Editing an antibody Fv against catechol 2,3-dioxygenase

Our target is a bacterial catechol 2,3-dioxygenase, with this sequence: MSANVRYIVANVDDAIAFYSRTLGFNVDMHPAPGFAALSKGDLKLYLNQPGAGGAGQTMPDGAVPSPGGWNRIQLQVDDLERMVAKLKRENASFRNDIVQGQGGKQILLQDPSGNLIELFEPAR

We start from this Fv, with each chain numbered sequentially: VH: EVQLVQSGAEVKKPGASVKVSCKASGYNILNWAIHWVRQAPGQGLEWIGGISPFYGTAIYRRKFQGRVTMTADTSTSTVYMELSSLRSEDTAVYYCARDNIFYLLYWGQGTLVTVSS VL: DVQVTQSPSSLSASVGDRVTITCRSSQSLRLGVNVYSLSWYLHKPGKAPQLLIYEASNRASGVPDRFSGSGSGTDFTLTISSLQPEDFATYYCMQYLKNLFTFGQGTKVEIK

Every structure and binding outcome here is computed, and none is measured.

We begin with heavy I101M, light L31R and light N58D, which together make predicted binding far weaker. Heavy I101, in CDR-H3, originally rests against target I16 and V27. Light L31 grazes target D13, D14 and A17, and light N58 has no lasting contact. The variant cannot be placed reliably on the target, so we cannot tell which edit is responsible. The starting design remains our incumbent, the best so far.

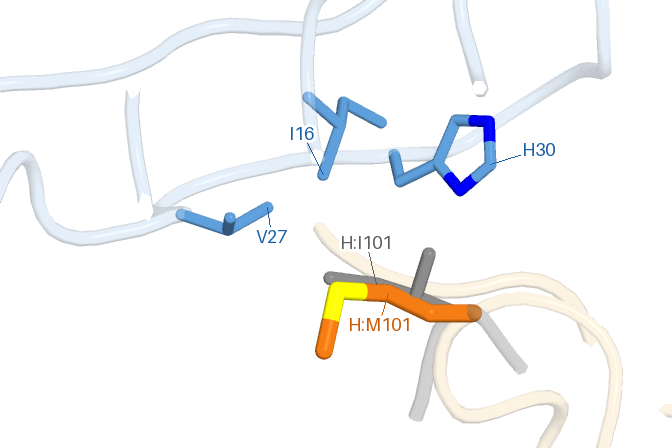
Heavy I101M is shown near target I16, V27 and H30, with the old side chain gray, the new one orange and target residues blue. Here and below, any dashes link polar atoms that lie close in one sampled model; the text goes by what most predictions agree on, which may be fewer bonds.

Benchmarked against the incumbent, the light V35W variant ranks far lower for predicted binding. This CDR-L1 valine lies against A17 and R21 on a target helix, and with tryptophan no convincing complex emerges. A large indole ring plausibly does not fit where a compact valine does. We keep the valine.

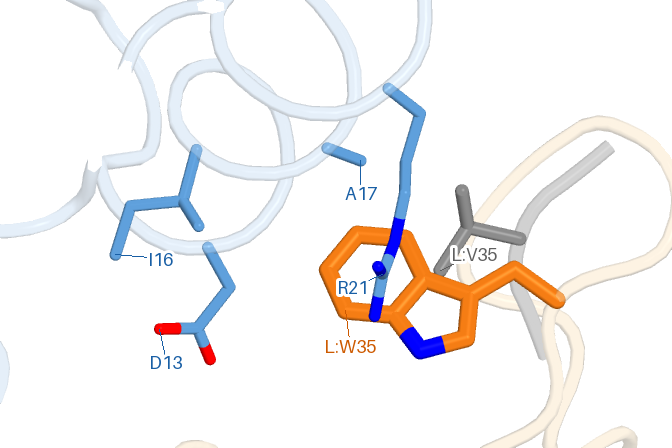
Light V35W is shown with target D13, I16, A17 and R21.

Under the heavy N31K variant, interaction with the target is predicted to be favoured. Both residues at this CDR-H1 position touch target M29 and form a backbone-to-backbone hydrogen bond with target H30, so the contacts do not explain the gain. Attraction between lysine and the nearby acidic target D28 is one possibility, though no salt bridge appears. Heavy K31 joins the incumbent.

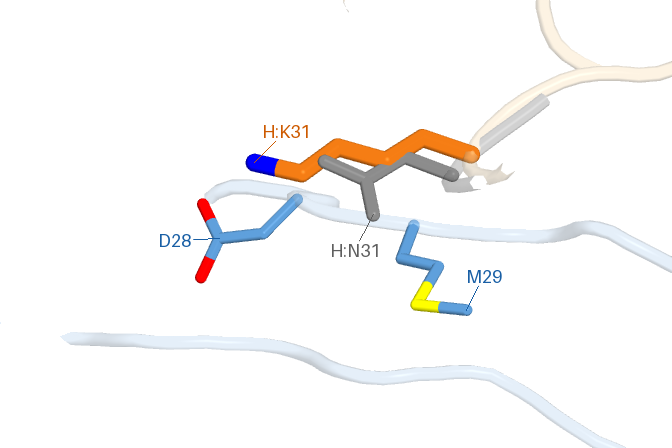
Heavy N31K appears beside target D28 and M29.

Where light L31I, light E55R and light Y96I are made, computed affinity falls steeply. In the incumbent, light E55 in CDR-L2 forms a salt bridge with target R21, light Y96 in CDR-L3 hydrogen-bonds to target D13, and light L31 only brushes the helix. The variant has no dependable pose. Arginine would set like charges together, and isoleucine has no hydroxyl to offer, but we cannot separate these suspects. We keep none of the edits.

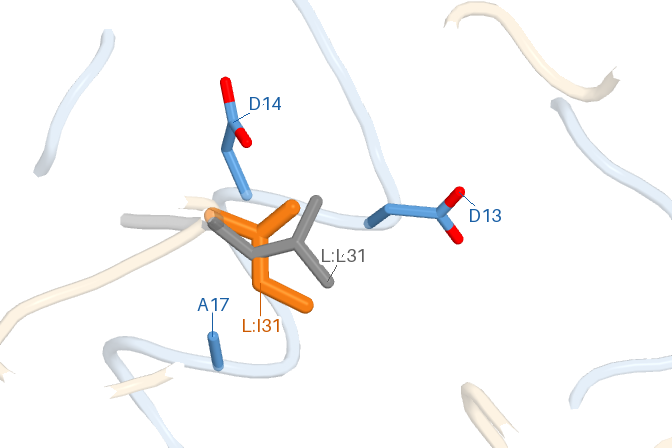
Light L31I is shown with target D13, D14 and A17.

The thing to know about heavy F102M with light G32N and light V35L is that the combination greatly weakens the modelled interaction. Beforehand, heavy F102 in CDR-H3 covers target D13 and I16, light G32 in CDR-L1 makes a backbone hydrogen bond to target D14, and light V35 meets target A17 and R21. Afterwards, the placement is too uncertain to read. Changing so much along one helix may spoil the fit, and the incumbent stands.

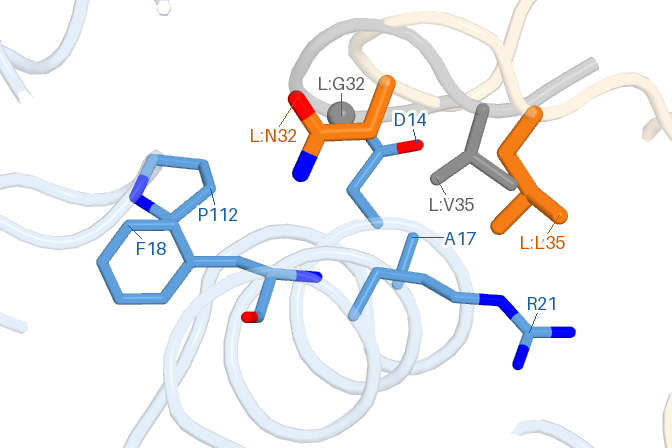
Light V35L and light G32N appear with target D14, A17, F18, R21 and P112.

Per the model, light K98N probably does little to alter affinity. Neither lysine nor asparagine at this CDR-L3 position keeps in contact with the target, which may be why losing the charge matters so little. We stay with lysine.

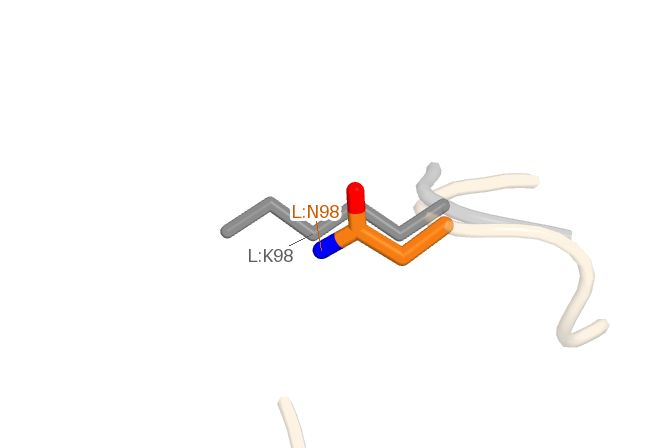
Light K98N is shown with no target residue close enough to draw.

Together, heavy Y55F, heavy F102V and light G32Y make predicted binding stronger. Heavy F55, in CDR-H2, keeps the tyrosine's contact with target A32 and adds target F35. Light Y32 lays a ring against target A17, F18 and P112, where glycine offered only its backbone bond to target D14. The smaller heavy V102 gives up target I16 and hardly reaches D13.

Elsewhere, heavy I59 picks up target P33, and light L31 settles against target D13 as light Y96 lets go of it. The new nonpolar packing plausibly outweighs the losses, though no edit earns the credit alone. All three enter the incumbent.

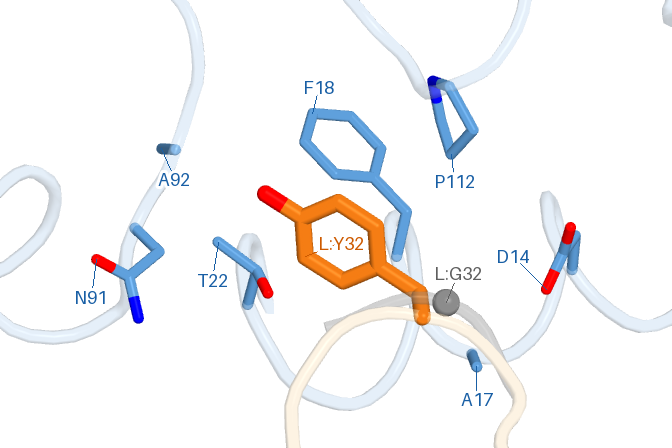
Light G32Y is shown among target residues including D14, A17, F18 and P112.

Set against this incumbent, the variant with heavy Y103E, light Y32G and light N99S ranks lower for predicted binding. Glycine gives up the ring's packing on target A17, F18 and P112 and merely skims D14. Light Y96 regains target D13 as light L31 loses it. Light S99 meets target P33 just as asparagine does, and heavy 103, in CDR-H3, has no steady contact either way. The missing light-chain ring is the most visible suspect, and we discard the variant.

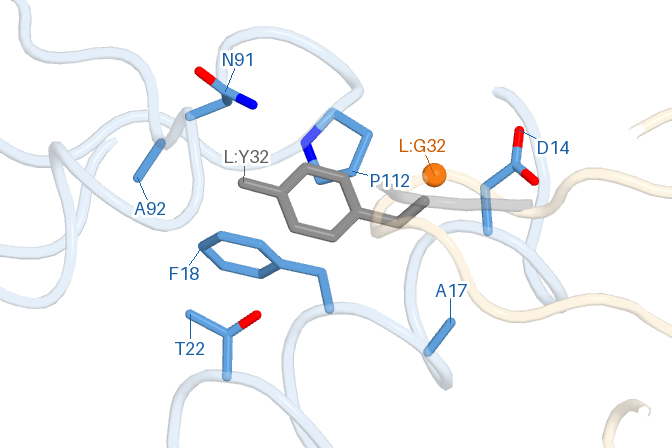
Light Y32G appears with target residues including A17, F18 and P112.

With heavy Y103S alongside the same light Y32G and light N99S, the interaction is predicted to be strongly disfavoured. Again the ring's packing goes, light L31 loses target D13, and light S99 holds target P33. This time light V33 reaches target F18, and light Y96 does not recover its bond. Only heavy 103 differs from the previous variant, so it seems to matter indirectly, perhaps through loop shape or charge. The incumbent stays.

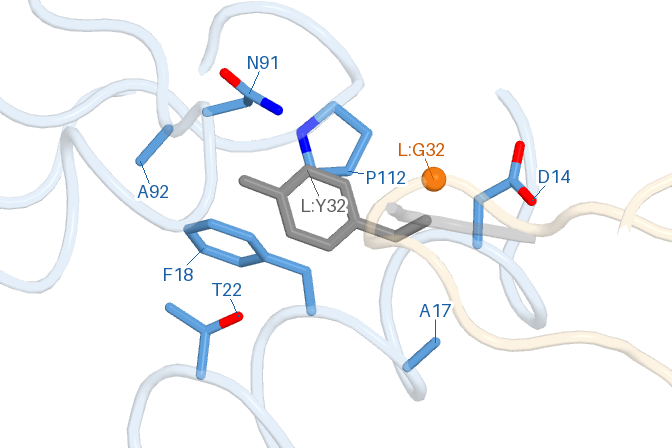
Light Y32G is shown near target residues including D14, F18 and T22.

Where heavy I29F accompanies light Y32G and light N99S, expected affinity drops sharply. Heavy I29, in CDR-H1, has no regular target contact, while light Y32 covers the target F18 patch and light N99 touches target P33. No trustworthy arrangement emerges for the variant. Phenylalanine might disturb its own loop, compounding the loss of the tyrosine, but that is conjecture. We leave these edits behind.

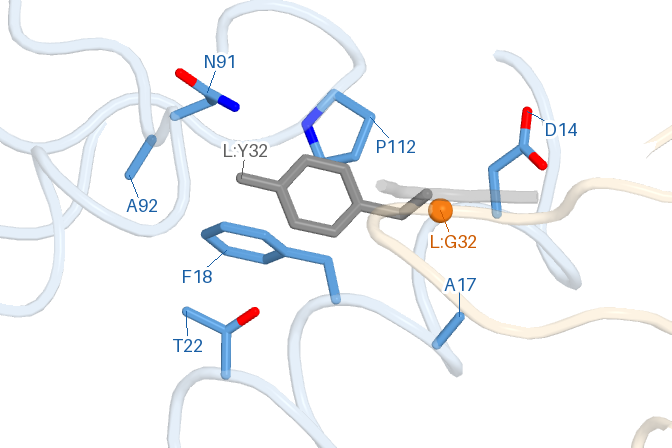
Light Y32G is drawn with target residues including A17, F18, A92 and P112.

What to know about heavy S52D is that it severely weakens the predicted interaction. This CDR-H2 serine hydrogen-bonds to the backbone of target P31, and with aspartate the model finds no reliable pose. A serine hydroxyl can donate to a backbone carbonyl. Charged aspartate cannot, and it is costly to bury, which likely explains why a single edit does so much. Serine stays.

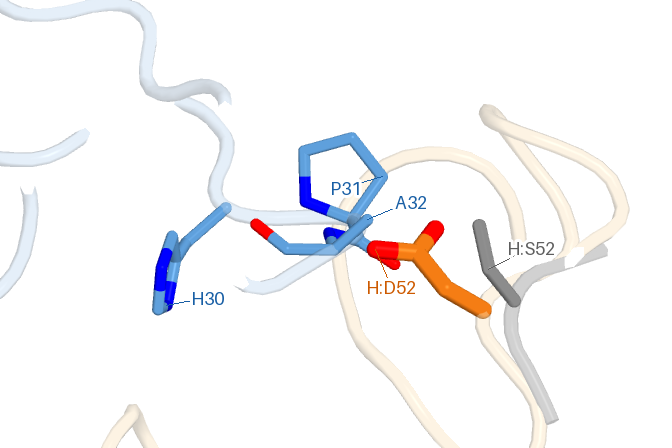
Heavy S52D, laid onto the earlier design's pose, is shown with target H30, P31 and A32.

According to the model, heavy K31N with light L31R and light Y32G probably lowers affinity a great deal. In the incumbent these positions meet target M29 and H30, target D13, and the target F18 patch, respectively. The variant's contacts cannot be established. It undoes the favoured lysine and removes the ring, so we cannot judge the arginine separately, and we carry nothing forward.

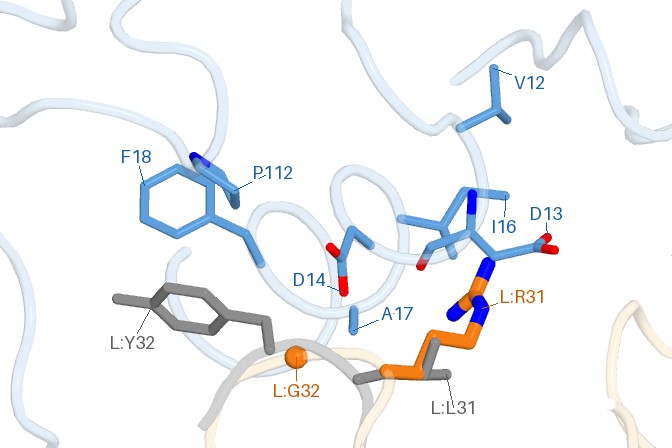
Light Y32G and light L31R, laid onto the earlier design's pose, appear with target residues including D13, D14, A17 and F18.

Heavy V102W, light N99G and light F101Y together make computed binding stronger. Where valine scarcely reaches target D13, heavy W102 hydrogen-bonds to it and spreads across target D13, I16 and A17. Indole seems suited to this mixed surface, with an NH for the acid and a broad face for the nonpolar side chains.

Light Y96 also recovers its bond to target D13, while heavy I101 loses target I16. In CDR-L3, light G99 retains only a glancing contact with target P33, and light 101 has no steady contact before or after. Tryptophan is a tempting explanation, but it is not tested alone. All three edits join the incumbent.

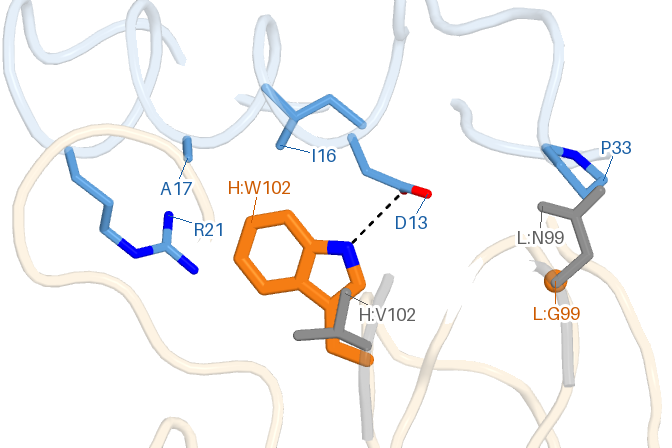
Heavy V102W and light N99G are shown with target D13, I16, A17, R21 and P33.

Compared with the new incumbent, the light V33L variant ranks about equally for predicted binding. This CDR-L1 valine just brushes target E90, and the longer leucine rests against it. Nonpolar contact with a charged residue may simply be worth little. We keep valine.

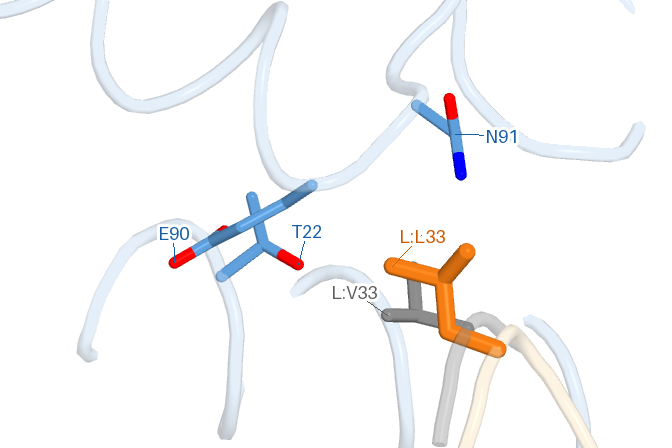
Light V33L appears with target T22, E90 and N91.

Under heavy L30F, heavy W102D and light Y32L, the interaction is expected to be disfavoured. Heavy D102 loses the tryptophan's hydrogen bond and packing, and its charge may repel target D13. Light L32 touches target A17 and F18 but lacks the contact with P112 and the backbone bond to D14 that the tyrosine now has. Heavy 30, in CDR-H1, only skims target M29 and P31 either way.

Elsewhere, heavy W32 loses target D28 and M29 and light V35 loses target A17, although heavy I101 regains target I16. The incumbent holds.

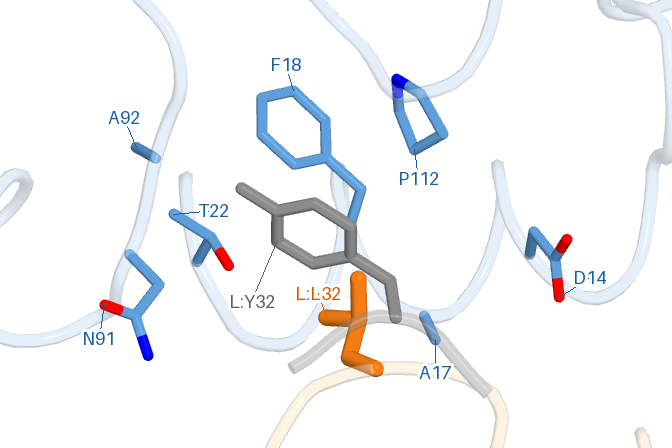
Light Y32L is shown with target residues including D14, A17, F18 and P112.

Where light Y32W is made, modelled affinity is roughly preserved. Tryptophan keeps target F18 and P112, adds A17 and A92, and hydrogen-bonds to T22. However, the backbone bond to target D14 goes, and light L31 loses target D13. The gains and losses apparently cancel, so tyrosine stays.

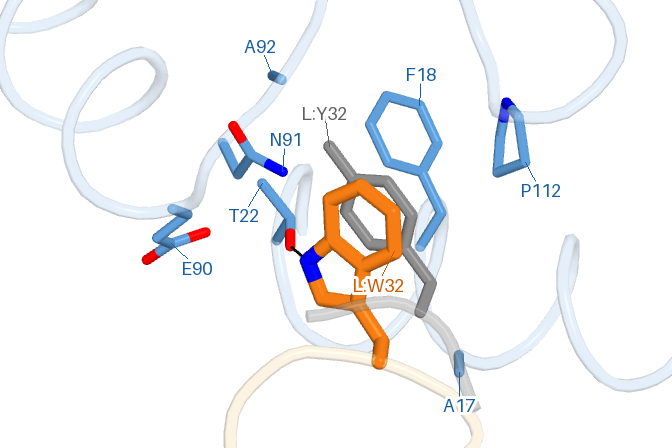
Light Y32W appears with target residues including F18, T22, A92 and P112.

The thing to know about heavy F54L with heavy W102F and light Y32G is that the set weakens the predicted interaction. In CDR-H2, heavy L54 keeps target P31 but loses M29, and neighbouring heavy F55 loses target F35. Heavy F102 still covers target D13 and I16, without the hydrogen bond or A17. Light G32 retains only the backbone bond to target D14. Light L31 and light V33 both gain target A17, and the latter also F18, apparently too little to compensate. We keep the incumbent.

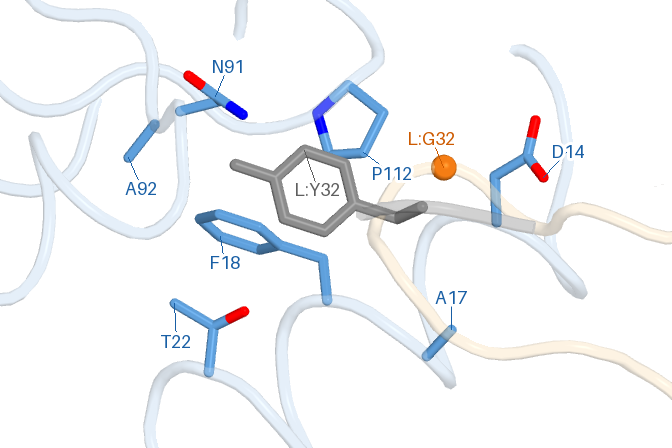
Light Y32G is shown beside target residues including D14, A17, F18 and P112.

The best design overall therefore carries heavy N31K, Y55F and F102W with light G32Y, N99G and F101Y. Its predicted binding is far better than that of the starting design, and its modelled interface is moderately confident.

Here is its sequence: VH: EVQLVQSGAEVKKPGASVKVSCKASGYNILKWAIHWVRQAPGQGLEWIGGISPFFGTAIYRRKFQGRVTMTADTSTSTVYMELSSLRSEDTAVYYCARDNIWYLLYWGQGTLVTVSS VL: DVQVTQSPSSLSASVGDRVTITCRSSQSLRLYVNVYSLSWYLHKPGKAPQLLIYEASNRASGVPDRFSGSGSGTDFTLTISSLQPEDFATYYCMQYLKGLYTFGQGTKVEIK

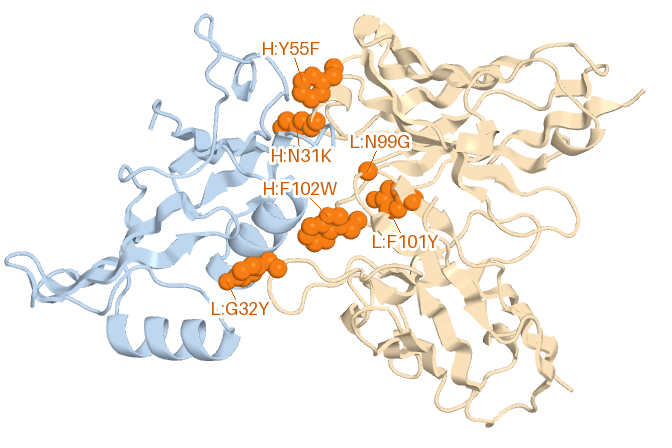
The whole final complex shows the target in pale blue and the binder in pale orange, with side chains that differ from the start as orange spheres.

So what does this target want? Along its helix, the predictions favour hydrogen-bonding aromatics at heavy 102 and light 96 facing target D13, and a compact valine at light 35 and an acid at light 55 facing target R21. Over target F18 and P112, they favour tyrosine or tryptophan about equally at light 32. Along target V27 to F35, they favour lysine at heavy 31, a small hydrogen-bond donor at heavy 52, and nonpolar packing from heavy W32, F54, F55, I59 and I101.

The clearest things to avoid, because single edits isolate them, are tryptophan at light 35 and aspartate at heavy 52. The predictions also lean against glycine at light 32, an acid at heavy 102 and a positive charge at light 55, though those lessons come from combined edits and are less certain.